# Varying a nanobody against Pcc1

The starting design was a 126-residue nanobody modelled with its CDR3 loop along a strand of its target, the transcription factor Pcc1 from Methanosarcinaceae. All structures and binding outcomes described here were computed, not measured.

Target sequence: MEATAESVFETDRAFLIYRSLMPEIETTVTERSEISLQVMGDKLTLKVIASDLISLRATMNTWLRLIQVAYEVLHTSMELQSS

Starting nanobody: EVQLVESGGGVVQPGGSLRLSCAASGFTLGRHEMYWYRQAAGIERELIASINTKGRLDYVKSVKGRFTISRDNSENTMYLQMNSLRAEDTGLYYCAKYDYVEVNIRTNEITETSYWGQGTLVTVSS

Backbone model:
């Protein structure tokens, strides 16, 4: 059984969150689930397709936490970080 | 048709000032987050400043306090006021807009729809 989830975040910092997550993306060496991160306007969209609900929950929890951390770092720093 | 045209570059002495313009057509500039990039010879383009739809300004540390981004929605134009220019500010300056970016985390494949101007050259030398 495949399980899917999509989470949409509306924020005026969607692109900055996306950019701050690129180091995490580049260091992910093994990933069985299909995961995409998309920005269109003020919308940041996380899409996950996993082989089962347990994997879906784990994958969603991981990436939702990373998004939350990125948002909080940008909120507290108020500074654009070049990568 | 979306177009961005930068202007205002030139030759200036260290400590001098320049104001760059980014004229937009084919879309309403104030309804999109806009970006300034620069590129020194032999180096990848670097993001230096942005302005979002609500007027929030963000700068990289190397230009913060010296550069000011602004926009004039009636002229559909974004500006970059550059003060206290240094030799390391020399480069080709671009404005940019992203409609869509997506990364597939499993494959690291990136899909992007973005628009860039041709760039305007800033040379800081004595």
């Amino acid at each position: 059984m495949e399980a899917t989830a999509e989470s949409v975040f509306e924020t005026d910092r969607a692109f900055l969150i996306y950019r701050s997550l690129m180091p995490e993306i580049e260091t992910t060496v093994t990933e069985r689930s299909e995961i995409s991160l998309q920005v269109m306007g003020d919308k940041l969209t996380l899409k996950v397709i996993a082989s089962d609900l347990i994997s879906l929950r784990a994958t969603m929890n991981t990436w939702l936490r990373l998004i939350q951390v990125a948002y909080e770092v940008l909120h507290t720093s108020m500074e654009l970080q070049s990568s | 048709e979306v177009q961005l045209v930068e202007s205002g570059g030139g030759v200036v002495q260290p400590g001098g000032s320049l104001r760059l313009s980014c004229a937009a057509s084919g879309f309403t500039l104030g309804r999109h987050e806009m970006y300034w990039y620069r590129q020194a010879a032999g180096i990848e383009r670097e993001l230096i400043a942005s302005i979002n739809t609500k007027g929030r300004l963000d700068y990289v540390k190397s230009v913060k306090g010296r550069f000011t981004i602004s926009r004039d929605n009636s002229e559909n134009t974004m500006y970059l006021q550059m003060n206290s220019l240094r030799a390391e500010d020399t480069g080709l300056y671009y404005c940019a807009k992203y409609d869509y970016v997506e990364v597939n985390i499993r494959t690291n494949e990136i899909t992007e729809t973005s628009y860039w101007g041709q760039g305007t050259l800033v040379t800081v030398s004595s």

Residues are numbered sequentially along each chain, not by an antibody scheme. In CDR3, V101, V103 and I105 formed backbone hydrogen bonds with target V39, L37 and I35, respectively, while also resting against helical target residues, including F15, Y18 and I25. CDR2 met target D12 and R13, Y35 of CDR1 touched target F15, and framework L47 lay against target R19.

Each mutant carried one swap and was compared with the baseline, the best design up to that point.

## 1. D99L

D99 in CDR3 only grazed target V39, M40 and G41. For D99L, the model expected binding to fall, and aspartate stayed. The mutant could not be placed reliably on the target, so its contacts offered no explanation.

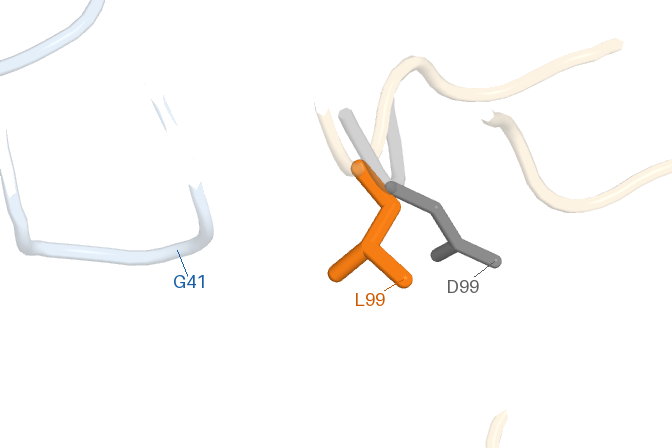
D99L is shown beside target G41, with the old side chain gray, the new one orange and the target blue. In every panel, a dashed line is a polar contact in that particular model; a bond that most other predictions lack is treated as absent in the text.

## 2. E102Q

E102 in CDR3 hydrogen-bonded to target S36 and lay against both S36 and Q38. Introduced into the baseline, E102Q impaired predicted binding and was dropped. No dependable bound structure emerged. Glutamine has nearly the shape of glutamate but is neutral, which suggested that the charged group mattered.

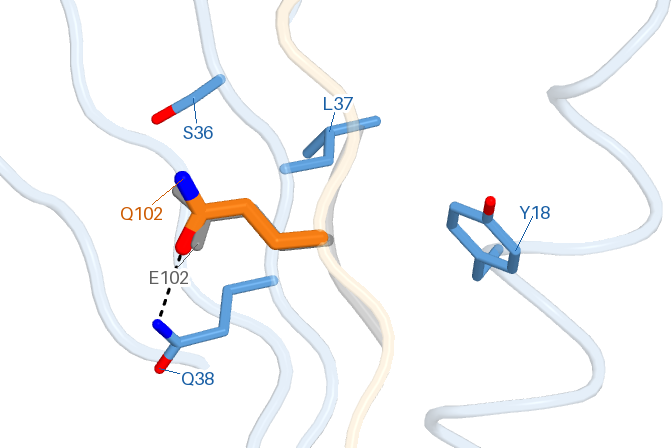
E102Q is shown with target Y18, S36, L37 and Q38.

## 3. E102D

E102D shortened the same side chain beside target S36 and Q38 while preserving its charge. The computed effect on binding was a reduction, and glutamate remained. The nanobody's placement was again uncertain, but together the two swaps implied a need for both charge and reach.

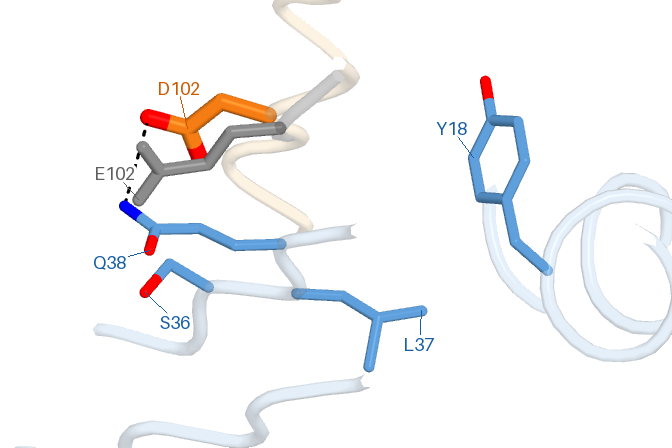
E102D is shown with target Y18, S36, L37 and Q38.

## 4. N108K

N108 in CDR3 made only glancing contact with target I25 and E26. For N108K, the model expected binding to rise, and the mutant became the baseline.

Lysine hydrogen-bonded to the backbone of target I25 and T28 and lay against E26. Its length probably let its amino group reach carbonyl oxygens near the end of the helix. Elsewhere, binder R106 shifted its contact from target E31 to T30, and binder L47 left target R19.

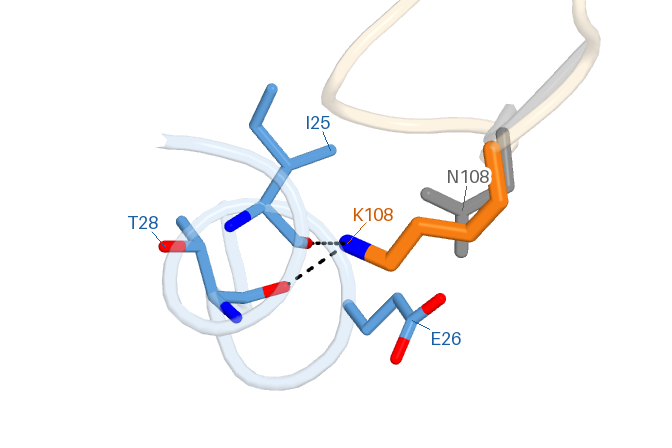
N108K is shown with target I25, E26 and T28.

## 5. N52S

N52 in CDR2 hydrogen-bonded to D12 in a target loop. Placed in the baseline, N52S greatly boosted predicted binding and was carried forward with N108K.

Serine kept the hydrogen bond and also settled against D12, while binder L47 regained target R19. The smaller side chain may have allowed a closer fit without sacrificing the polar contact.

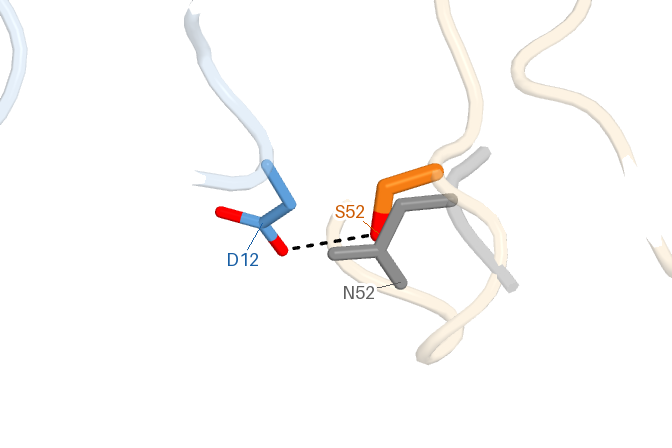
N52S is shown with target D12.

## 6. N104R

N104 in CDR3 hydrogen-bonded to E34 on the target strand. The modelled effect of N104R was roughly neutral, so asparagine stayed.

Despite its positive charge, arginine made no salt bridge with E34 and merely brushed target I35 and S36. Binder R106 lost target T30, and binder K108 lost its bond to target I25. The contacts did not explain why these losses cost so little.

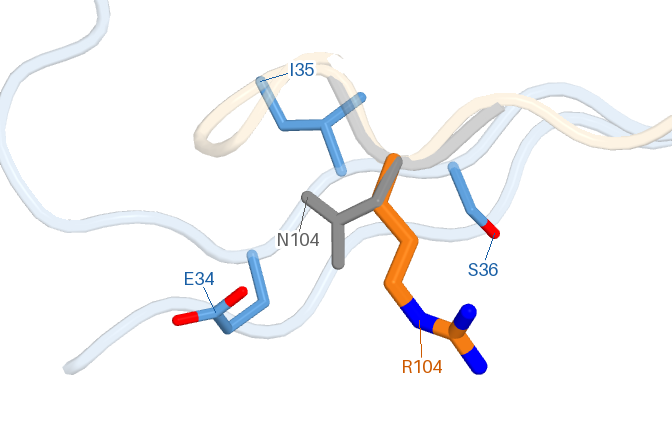
N104R is shown with target E34, I35 and S36.

## 7. Y100T

Y100 in CDR3 lay across target Q38 and M40 and hydrogen-bonded to Q38. For Y100T, the model expected binding to fall sharply, and the swap was rejected.

Threonine scarcely reached target V39 and M40, and binder D58 lost a contact with target L16. New contacts from binder I105 and I110 to target L37 and M22 did not compensate. The broad ring probably covered the strand as a short side chain could not.

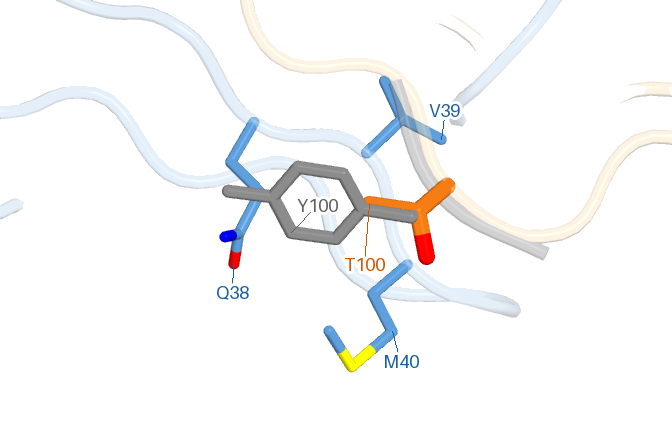
Y100T is shown with target Q38, V39 and M40.

## 8. Y98F

Y98 in CDR3 rested on F15 in a target helix. Made in the baseline, Y98F left predicted binding essentially unaltered and was not adopted. Phenylalanine kept the F15 contact, suggesting that the tyrosine hydroxyl contributed little.

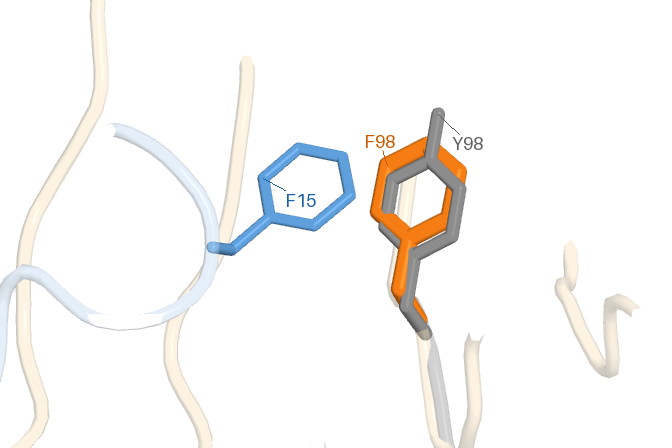
Y98F is shown with target F15.

## 9. S52Y

S52 in CDR2 sat against target D12 and hydrogen-bonded to it. The effect of S52Y on computed binding was a large reduction, and serine was retained.

Tyrosine touched D12 without the hydrogen bond. Binder Y35 and L47 moved from target F15 and R19 to L16, binder D58 lost L16, and binder R56 met target L80. The bulky ring apparently displaced this face of the nanobody, consistent with serine's advantage over asparagine.

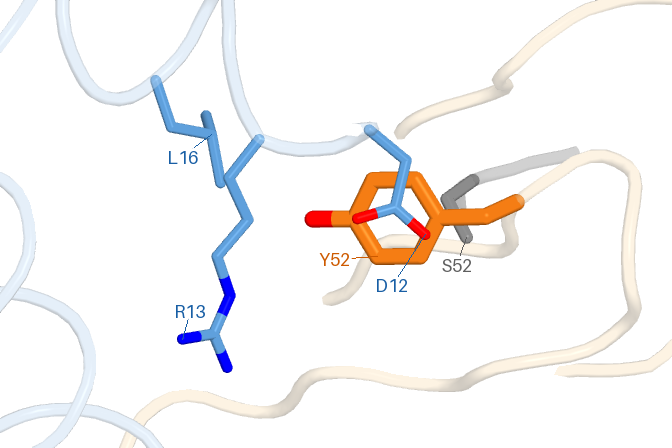
S52Y is shown with target D12, R13 and L16.

## 10. R106H

R106 in CDR3 touched target T30 and formed a salt bridge with target E34. For R106H, the model expected weaker binding, so arginine stayed.

Histidine hydrogen-bonded to T30, but the salt bridge disappeared, as did the bond from binder N104 to E34. The new bond probably could not make up for leaving that acidic residue without these partners.

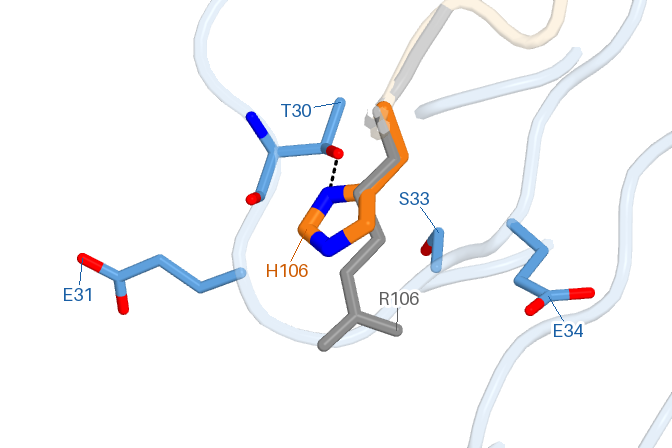
R106H is shown with target T30, E31, S33 and E34.

## 11. E33Y

E33 in CDR1 held its negative charge near that of target D42. Introduced into the baseline, E33Y severely impaired predicted binding and was discarded.

Tyrosine pressed against target D12 and D42 and hydrogen-bonded to the backbone of target T11, D12 and R13. These contacts looked favorable and did not explain the result, although the ring may have crowded the target loops.

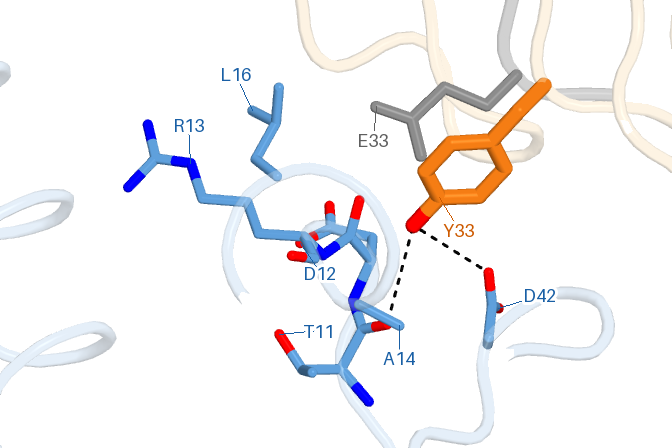
E33Y is shown with target T11, D12, R13, A14, L16 and D42.

## 12. V103H

V103 in CDR3 touched target Y18, M22 and I25 and paired with the backbone of target L37. Judged against the baseline, the predicted effect of V103H was about neutral, and valine stayed.

Histidine preserved these contacts and added a hydrogen bond to Y18. Binder E102 gained a salt bridge with target K47 but no longer lay against target Q38. Binder I105 gained target L37, while binder V101 lost its packing against target V39. Gains and losses plausibly cancelled.

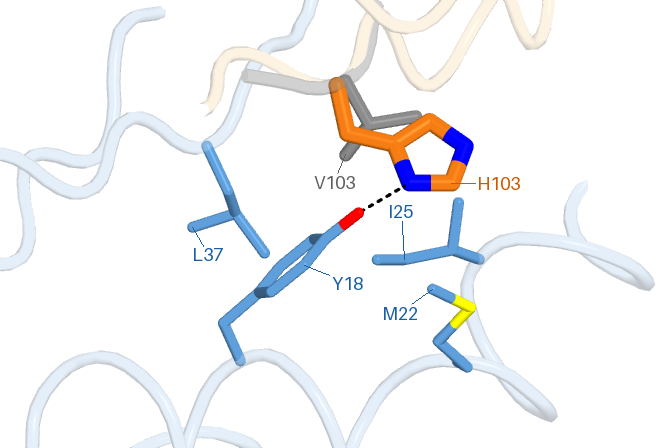
V103H is shown with target Y18, M22, I25 and L37.

## 13. Y98W

Y98W enlarged the CDR3 ring that rested on target F15. The model expected binding to drop steeply, and tyrosine was kept. Tryptophan still touched F15, so the contacts gave no clear cause. Since phenylalanine had been tolerated, the site may have had room for only a single ring.

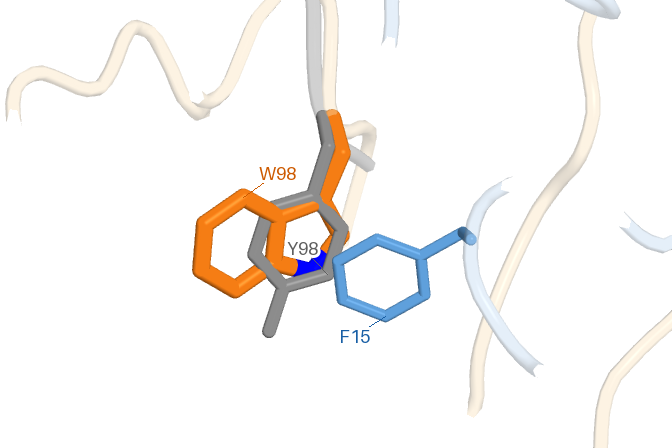
Y98W is shown with target F15.

## 14. K108Y

K108 in CDR3 bonded to the backbone of target I25 and T28 and lay along E26. Swapped into the baseline, K108Y greatly weakened modelled binding, and lysine remained.

Tyrosine leaned on I25 without those hydrogen bonds, and binder R106 lost target T30. Like asparagine, tyrosine seemed unable to place a donor where the flexible lysine could.

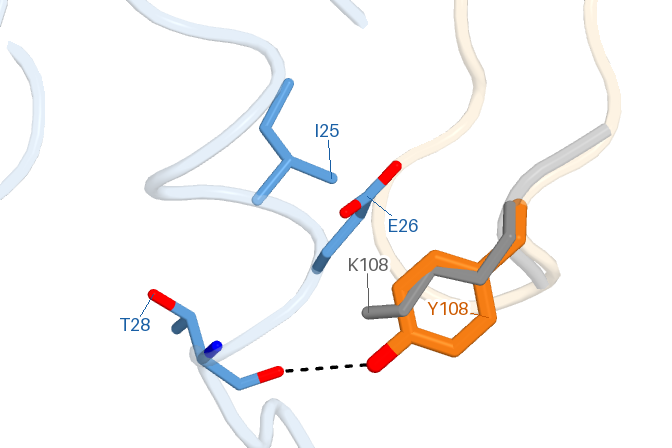
K108Y is shown with target I25, E26 and T28.

## 15. E33S

The baseline still had E33 of CDR1 near the similarly charged target D42. The effect of E33S on predicted binding was an improvement, and the swap joined the baseline.

Serine hardly contacted target D12 and D42, but binder T53 now settled against D42. Removing the repulsion probably helped, provided that the replacement was small, since tyrosine had also removed the charge.

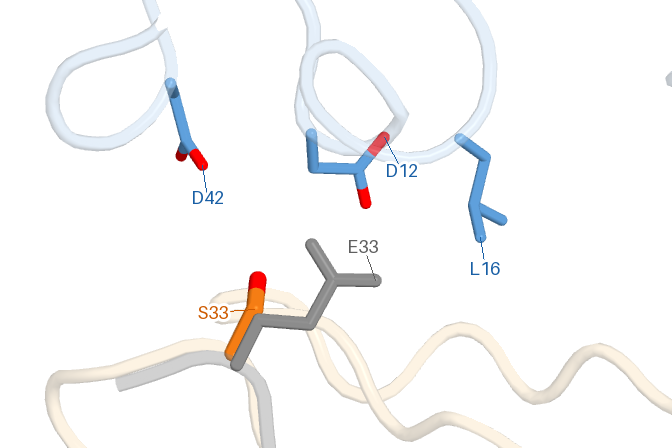
E33S is shown with target D12, L16 and D42.

## 16. K54H

K54 in CDR2 lay against target D12. For K54H, the model expected binding to hold about steady, and the baseline was unchanged.

Histidine only skimmed target D12 and D42, and binder T53 lost D42. New packing of binder R56 against D12 may have offset these losses.

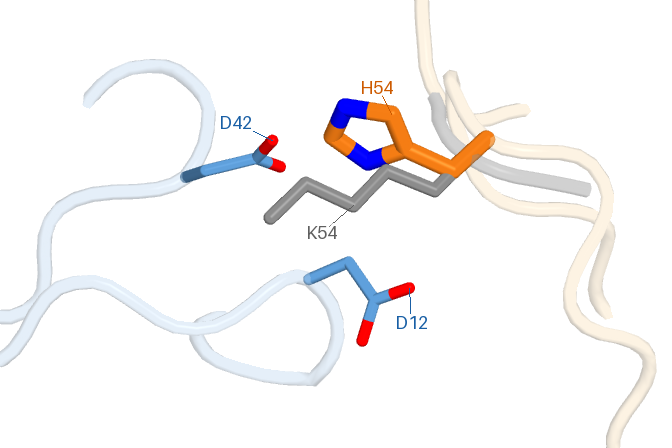
K54H is shown with target D12 and D42.

## The resulting design and what Pcc1 favors

The best design was E33S+N52S+N108K. Its predicted binding was far better than that of the start, and its interface was modelled with confidence.

Final nanobody: EVQLVESGGGVVQPGGSLRLSCAASGFTLGRHSMYWYRQAAGIERELIASISTKGRLDYVKSVKGRFTISRDNSENTMYLQMNSLRAEDTGLYYCAKYDYVEVNIRTKEITETSYWGQGTLVTVSS

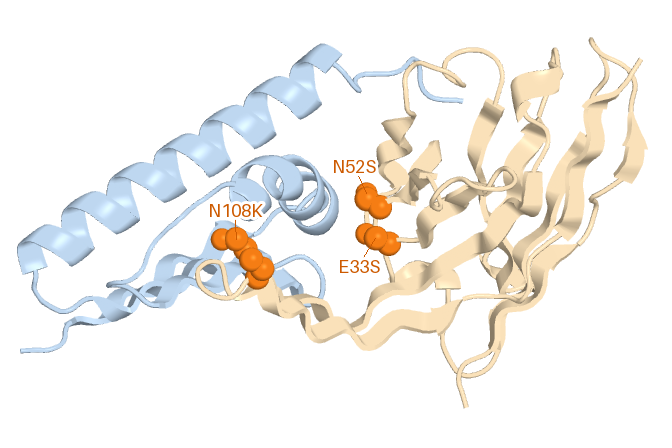
The final complex is shown with the target pale blue, the nanobody pale orange and the side chains of E33S+N52S+N108K as orange spheres.

The predictions favored a CDR3 paired with the target strand through V101, V103 and I105, whose side chains met the helical surface. Of these, only position 103 was varied, and it tolerated histidine. Around this core, the preferred binder residues were a single aromatic ring at 98 for target F15, tyrosine at 100 for target Q38 and M40, and glutamate at 102 for target S36. Arginine at 106 suited target E34, and lysine at 108 reached the backbone of target I25 and T28. Facing the acidic target residues D12 and D42, small, neutral serines fared best at binder positions 33 and 52.

In the binder, the predictions disfavored tyrosine at 33, 52 or 108, a negative charge at 33, tryptophan at 98 and leucine in place of D99. They also weighed against shortening the side chains at 100, 102 or 106, or neutralizing E102. Suitable size, reach and charge appeared to matter more than simply adding contacts.